A tyrosine on a surface loop marks one end of the binding site on this target, an F-box associated domain-containing protein from Caenorhabditis. From there the site follows an exposed β-strand, with further loops alongside.

Target sequence: MRLDTITLTEQDLIQFLHKWISNEAYHNLETLSIYTEHRINIDLIRQAIEFEEYDPSHPEKRPADYRIDQSYVSSTPITLYLNQDFVEIKRITDGKRAFLALGPFDFDLLVHKD

Starting minibinder, 68 residues: ELFYFYFTDDFVEIYYEENSGSPFIFIRADAENSERVKLKILSYLAYLDEKGLKYHIEIYIRLRRRRR

In silico complex, binder last:
Amino acid sequence: MRLDTITLTEQDLIQFLHKWISNEAYHNLETLSIYTEHRINIDLIRQAIEFEEYDPSHPEKRPADYRIDQSYVSSTPITLYLNQDFVEIKRITDGKRAFLALGPFDFDLLVHKD
Amino acid sequence: ELFYFYFTDDFVEIYYEENSGSPFIFIRADAENSERVKLKILSYLAYLDEKGLKYHIEIYIRLRRRRR
């Protein structure tokens, strides 16, 4: 029996988030997108981090959308809407904001551009 | 700006796009030596951070296993 070819676990994602939040690593990251056929236990990840839910009664508290310039792989920029699927996290060293979407088969972290 | 393009049995691909101003790192993580690949990726990200270069990461993870 072959045991595995993939080492990216919920703990790896939690460690990644903690390192970004503490500014220990990934200082210049703009976006991280993970697409997986392995089901992610999103509740485990949500329990491990501090975040702010989207407040629809105060939409002015965050940008309405996030633009990704992908001129290398696409002639058209990608626009993502920062709706209730995204929670907000902050880097504790400088207050840098990021928007995190957790699904069972995807993981998106979008670091805010001032 | 440096281009690193890795062709190995480990299915890790790194693309640097100079005209976008930010490199894209594309990882297809179905390699059997994923820990060794992980260390190489982390070293490259540390290099980009040291140089003050912004970057994007995209990871595709397969569930399929071959039986032996």

The binder's fourth strand pairs with the target strand from Thr31 to Thr36. Its helix meets the target loop of Tyr26, His27 and Asn28, while its second and third strands reach target Gln70 and Tyr72. All structures and changes in binding here are computed, and none is measured. Each step makes substitutions in the best design so far, called the reference.

## Step 1: Glu32Asp

Binder Glu32, in the helix, only grazes target Arg2 and Thr5. Glu32Asp seems to leave predicted affinity intact. The shorter acid makes no steady contact, and there was probably little to lose. The starting design remains the reference.

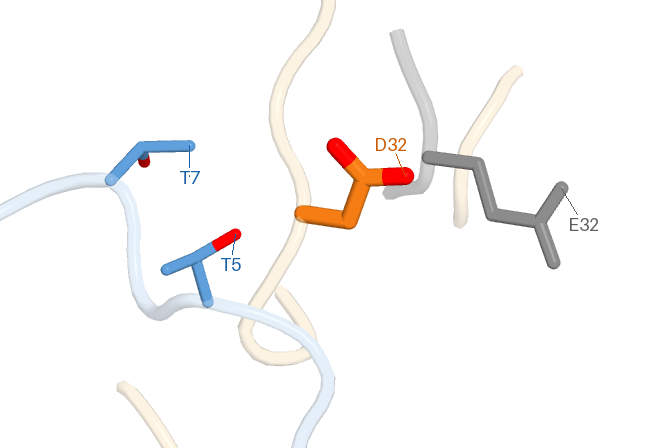
Glu32Asp near target Thr5 and Thr7, with the old binder laid onto the new pose, the old side chain gray, the new one orange and target residues blue. Dashes in these pictures mark polar contacts in a single prediction; the text counts only contacts that most of the models share.

## Step 2: Glu17Ile + Asp49Lys + His56Trp

Binder Glu17, in the second strand, rests on target Tyr72. Asp49, in the helix, lies against target Tyr26 and His27 and hydrogen-bonds to the backbone of His27 and Asn28. His56, in the fourth strand, hydrogen-bonds to target Glu30 and Thr31.

As a result of these substitutions, much of the predicted affinity is lost. No reliable bound arrangement emerges. Charge reversal at position 49 is a plausible cause, but the three effects cannot be separated. The reference stays.

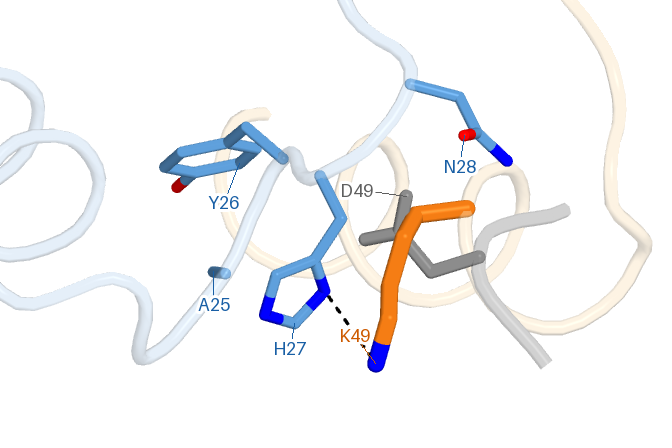
Asp49Lys beside target Ala25, Tyr26, His27 and Asn28.

## Step 3: Ser34Leu + Leu42Ala + His56Asn

In the binder's helix, Ser34 brushes target Thr5 and Leu42 brushes target Tyr26. Binder His56 bonds to target Glu30 and Thr31. Versus the reference, this variant is predicted to be the stronger binder, and all three substitutions are carried forward.

Neither Leu34 nor Ala42 makes steady contact, while Asn56 keeps a hydrogen bond to Thr31. The binder shifts, and its Glu58 gains a hydrogen bond to the backbone of target Tyr72. The new seating may explain the gain, though no single substitution can be credited.

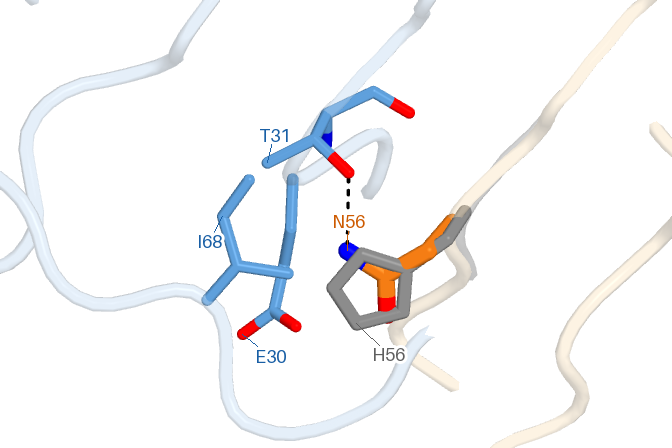
His56Asn with target Glu30, Thr31 and Ile68.

## Step 4: Ser22Phe

Binder Ser22, in the third strand, has no steady partner on the target. In the prediction, Ser22Phe leaves the binder holding the target less tightly. The new ring lies against target Glu30, and covering a carboxylate with a nonpolar group may be costly. Serine stays.

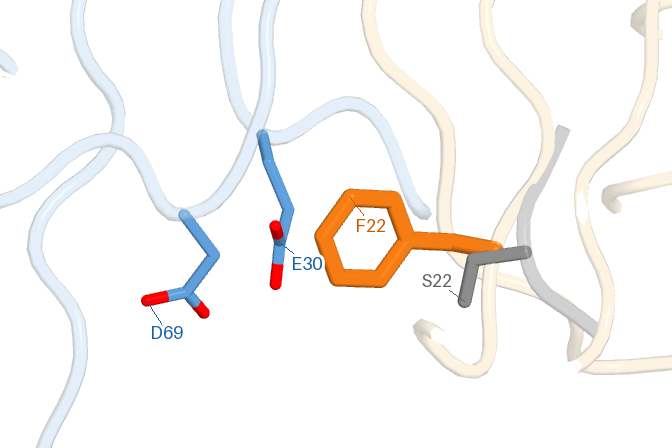
Ser22Phe with target Glu30 and Asp69.

## Step 5: Arg62His

Binder Arg62, in the fourth strand, leans on target Glu37. The Arg62His variant shows essentially unchanged computed binding. Histidine hardly reaches Glu37, suggesting that the arginine contact contributes little despite the opposite charges. The reference keeps arginine.

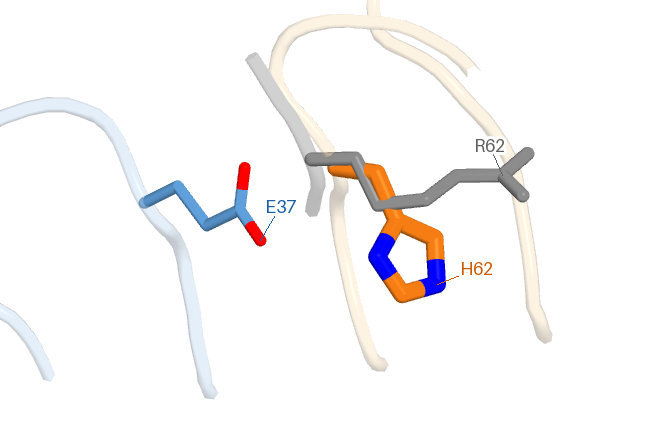
Arg62His next to target Glu37.

## Step 6: Ala42Leu

Ala42, in the binder's helix, makes no lasting contact with the target. Predicted binding by the Ala42Leu variant surpasses that of the reference, which it replaces.

The restored leucine sits against target Tyr26. Binder Glu35 and Tyr60 gain contacts with target Ile6 and Glu37 respectively, while binder Glu17 loses a hydrogen bond to target Gln70. Leucine probably covers aromatic surface that alanine cannot reach, which suggests that the gain in step 3 came despite Leu42Ala.

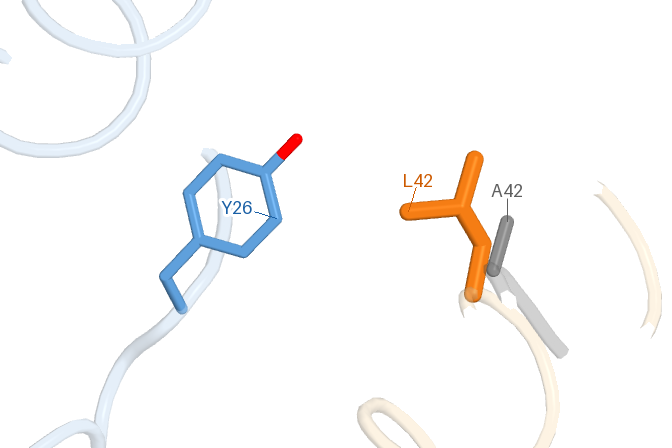
Ala42Leu next to target Tyr26.

## Step 7: Phe26Tyr

Binder Phe26, in the third strand, just skims target Ser71. Phe26Tyr seems to leave modelled affinity intact. The new ring rests on target Tyr72, but that contact brings no evident benefit, and the substitution is not kept.

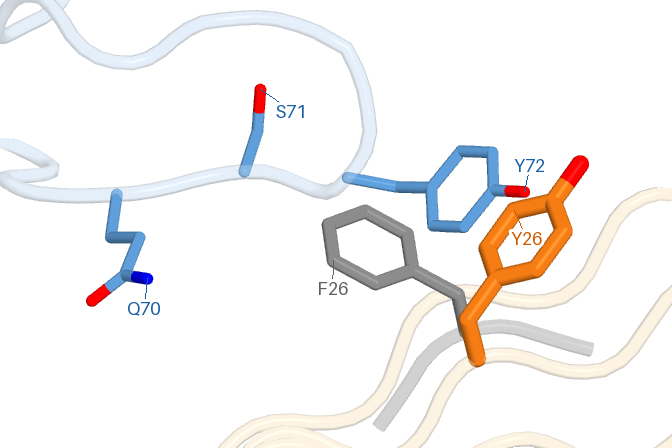
Binder Phe26Tyr with target Gln70, Ser71 and Tyr72.

## Step 8: Asp49Asn

Binder Asp49 touches target Tyr26 and His27, bonds through its side chain to the backbone of His27 and Asn28, and bonds through its own backbone to Asn28. As a result of Asp49Asn, predicted affinity falls steeply.

The variant cannot be placed on the target with confidence. Asparagine is nearly the same size but neutral, with a donor replacing one acceptor oxygen. The loop's backbone NH groups therefore probably favor a carboxylate. Aspartate stays.

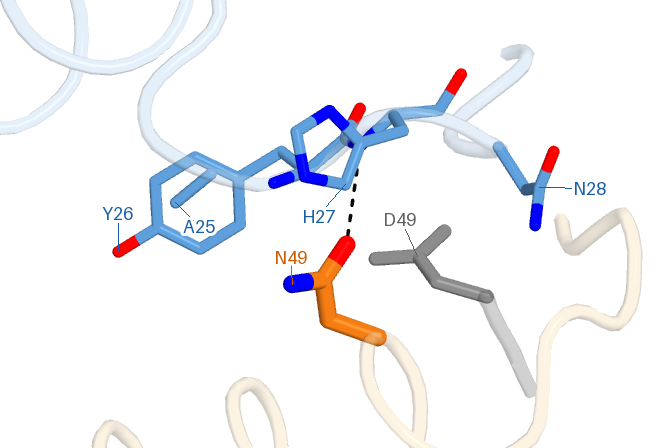
Asp49Asn beside the target stretch from Ala25 to Asn28.

## Step 9: Tyr15Glu + Asp49Glu + Ile57Val

Binder Tyr15, in the second strand, lies against target Tyr72, and Asp49 grips the target's Tyr26 loop. Binder Ile57 pairs its backbone with target Thr31 and Ser33 while its side chain meets Leu29 and Leu32. Versus the reference, this variant is expected to be much the weaker binder.

Glu15 hydrogen-bonds to Tyr72, Glu49 keeps the bonds to the loop backbone, and Val57 retains the pairing but loses Leu29. Binder Glu35 lets go of target Ile6, and binder Arg62 replaces Tyr60 against target Glu37. Reduced nonpolar packing and the longer acid could both contribute. None of the three is kept.

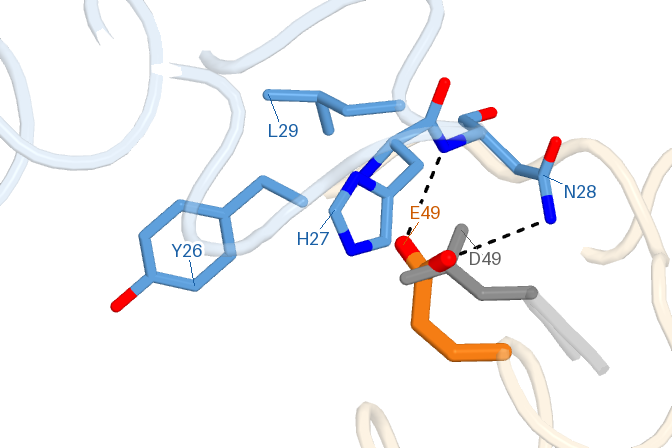
Asp49Glu with target Tyr26, His27, Asn28 and Leu29.

## Step 10: Ile61Lys

Binder Ile61, in the fourth strand, nestles among target Leu8, Ile34 and Thr36, its backbone paired with Tyr35 and Glu37. Ile61Lys is predicted to leave the binder attached far less tightly.

Lysine keeps the pairing and bonds to the backbone of target Ile6, but loses Ile34. The binder shifts: its Phe24, Ala31 and Glu35 lose contacts, although its Lys54 gains a salt bridge to target Glu30 and its Tyr55 meets target Tyr26. A charge probably fits poorly in this largely nonpolar patch. Isoleucine stays.

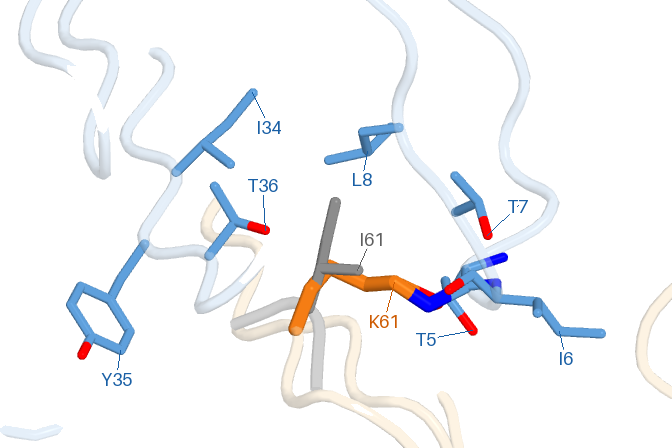
Ile61Lys among target residues including Ile6, Leu8, Ile34 and Thr36.

## Step 11: Glu58Gln

Binder Glu58, in the fourth strand, rests against target Tyr35. The Glu58Gln variant shows about the same predicted binding. Glutamine only brushes target Ser33, so neither the charge nor the Tyr35 contact appears important here. The reference is unchanged.

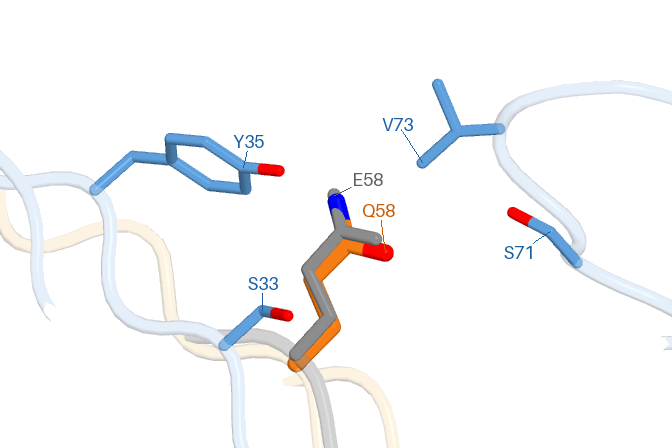
Glu58Gln with target Ser33, Tyr35, Ser71 and Val73.

## Step 12: Phe24Tyr + Asp49Asn + Asn56His

Binder Phe24, in the third strand, covers target Gln70 and Ser71. Binder Asp49 bonds to the backbone of target His27 and Asn28, and Asn56 to target Glu30 and Thr31. Computed binding by this variant trails far behind that of the reference, which stands.

Tyr24 lies on Ser71 and Tyr72, and His56 bonds to both Glu30 and Thr31, but Asn49 scarcely meets the loop. Binder Leu42 and Tyr60 lose their packing against target Tyr26 and Glu37. Given step 8, Asp49Asn could suffice to explain the loss, leaving the other two effects unresolved.

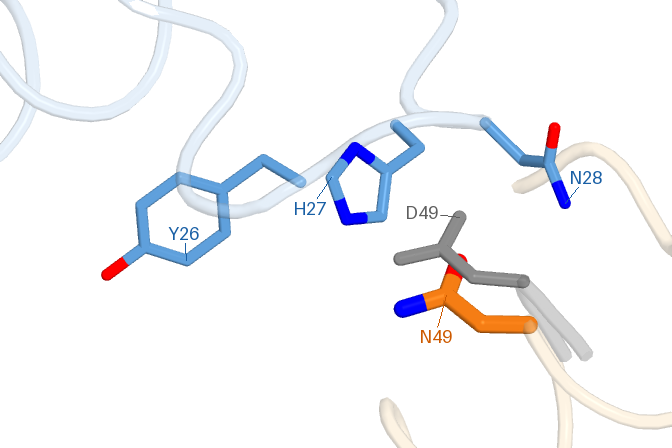
Asp49Asn with target Tyr26, His27 and Asn28.

## Step 13: Ser22Phe

Binder Ser22 still lacks a steady contact, but the reference now carries Leu42. Ser22Phe seems to leave predicted affinity intact. The ring finds no lasting partner, and binder Glu35 loses target Ile6. The penalty in step 4 may thus depend on the ring meeting target Glu30. The substitution is not kept.

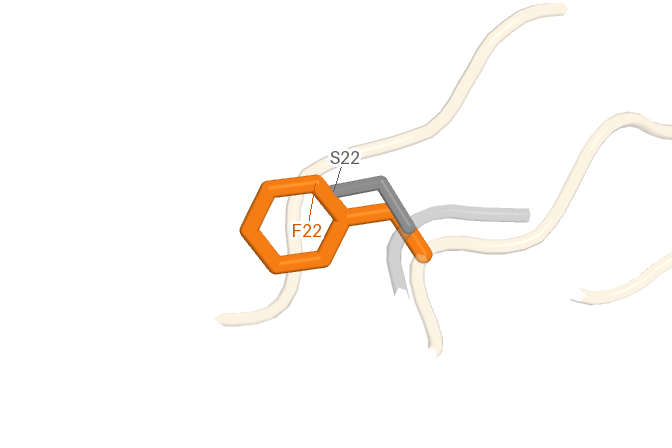
Ser22Phe, with no target residue close enough to be drawn.

## Step 14: Asp49Glu

Binder Asp49 lies against target Tyr26 and His27 and bonds to the loop's backbone. As a result of Asp49Glu alone, a large share of predicted affinity is lost.

Glutamate still bonds to the backbone of His27 and Asn28, but its own backbone bond to Asn28 is gone, and neither it nor binder Leu42 rests on Tyr26. Binder Glu35 and Ile61 lose target Ile6 and Ile34, while binder Glu13 gains target Tyr72. The extra methylene probably disturbs the helix's fit, so charge alone seems insufficient. Aspartate stays.

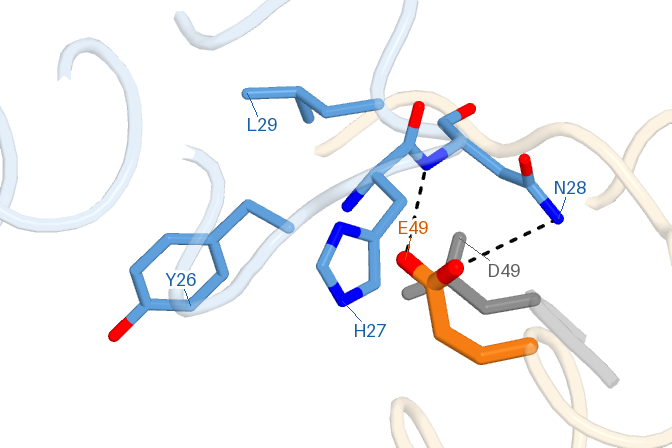
Asp49Glu beside the target loop from Tyr26 to Leu29.

## Step 15: Phe24Asn + Leu53Gly + Tyr55Leu

Binder Phe24 covers target Gln70 and Ser71, and Leu53, in a loop, grazes target Asn28. Binder Tyr55, in the fourth strand, pairs its backbone with target Asn28 and Glu30 and lies against Asn28 and Leu29. Versus the reference, this variant is modelled as by far the weaker binder.

No dependable complex emerges, so contacts cannot identify the cause. Removing two aromatic rings may cost packing, and glycine may loosen the approach to the strand. The reference holds.

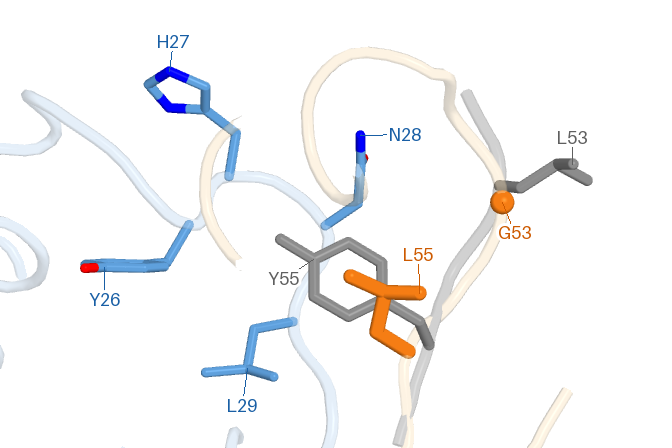
Tyr55Leu and Leu53Gly with target Tyr26, His27, Asn28 and Leu29.

## Step 16: Glu35Lys

Glu35, in the binder's helix, touches target Ile6. Glu35Lys is expected to leave the binder holding on about as tightly. Lysine makes no steady contact, suggesting that both the Ile6 contact and the negative charge are dispensable. The reference keeps glutamate.

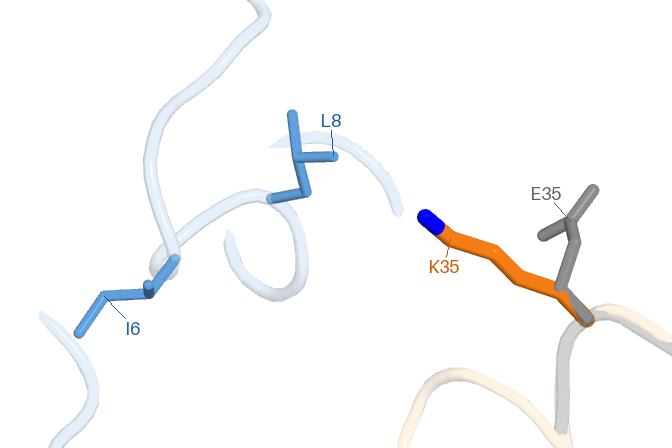
Glu35Lys near target Ile6 and Leu8.

## Step 17: Asp49Leu

Binder Asp49 combines contact with target Tyr26 and hydrogen bonds to His27 and Asn28. The Asp49Leu variant shows far poorer predicted binding and settles into no trustworthy position. Leucine branches like aspartate, but its side chain cannot hydrogen-bond, probably leaving the loop backbone without a partner. The reference is retained.

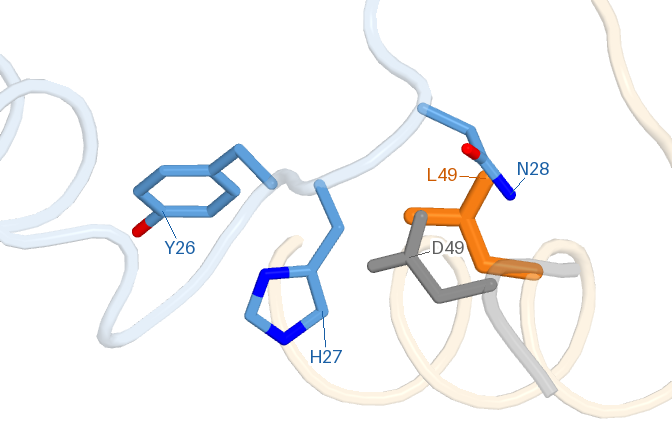
Asp49Leu, with the variant laid onto the earlier design's pose, beside target Tyr26, His27 and Asn28.

## The resulting design

The best design is the reference from step 6: ELFYFYFTDDFVEIYYEENSGSPFIFIRADAENLERVKLKILSYLAYLDEKGLKYNIEIYIRLRRRRR

It differs from the start by Ser34Leu + His56Asn and is predicted to bind far better, with a confidently modelled interface. Only Asn56 of the pair steadily touches the target, but neither substitution is tested alone, so the credit is shared.

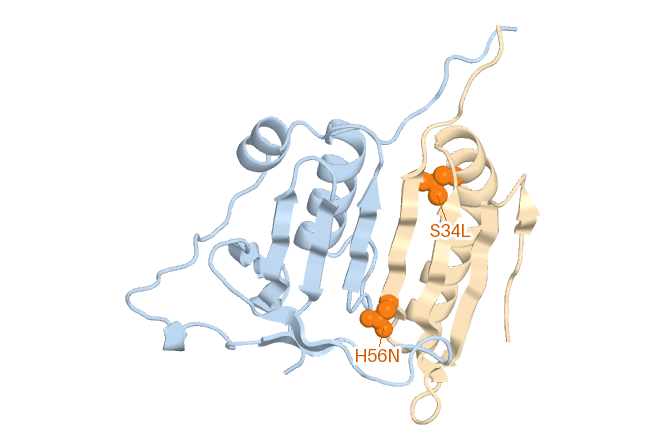
The whole final complex, with the target pale blue, the binder pale orange and side chains that differ from the start as orange spheres.

## What this target wants

The predictions favor a binder strand, from Tyr55 to Ile61, whose backbone pairs with the target from Asn28 to Glu37. Binder isoleucines at 57, 59 and 61 cover target Leu29, Leu32, Ile34 and Leu8, and lysine at 61 is strongly disfavored. A polar side chain such as asparagine at binder position 56 suits target Glu30 and Thr31.

At the target's Tyr26 loop, the predictions favor aspartate at binder position 49, apparently for both its charge and its short reach: asparagine, glutamate and leucine each cost heavily. Leucine is preferred to alanine at binder position 42, where it meets target Tyr26.

The binder's aromatic residues at 15, 24 and 55 are prudent to keep, although they are removed only in combination with other substitutions. Phenylalanine at 22 offers nothing and can hurt, while the substitutions tried at binder positions 26, 32, 35, 58 and 62 make little predicted difference.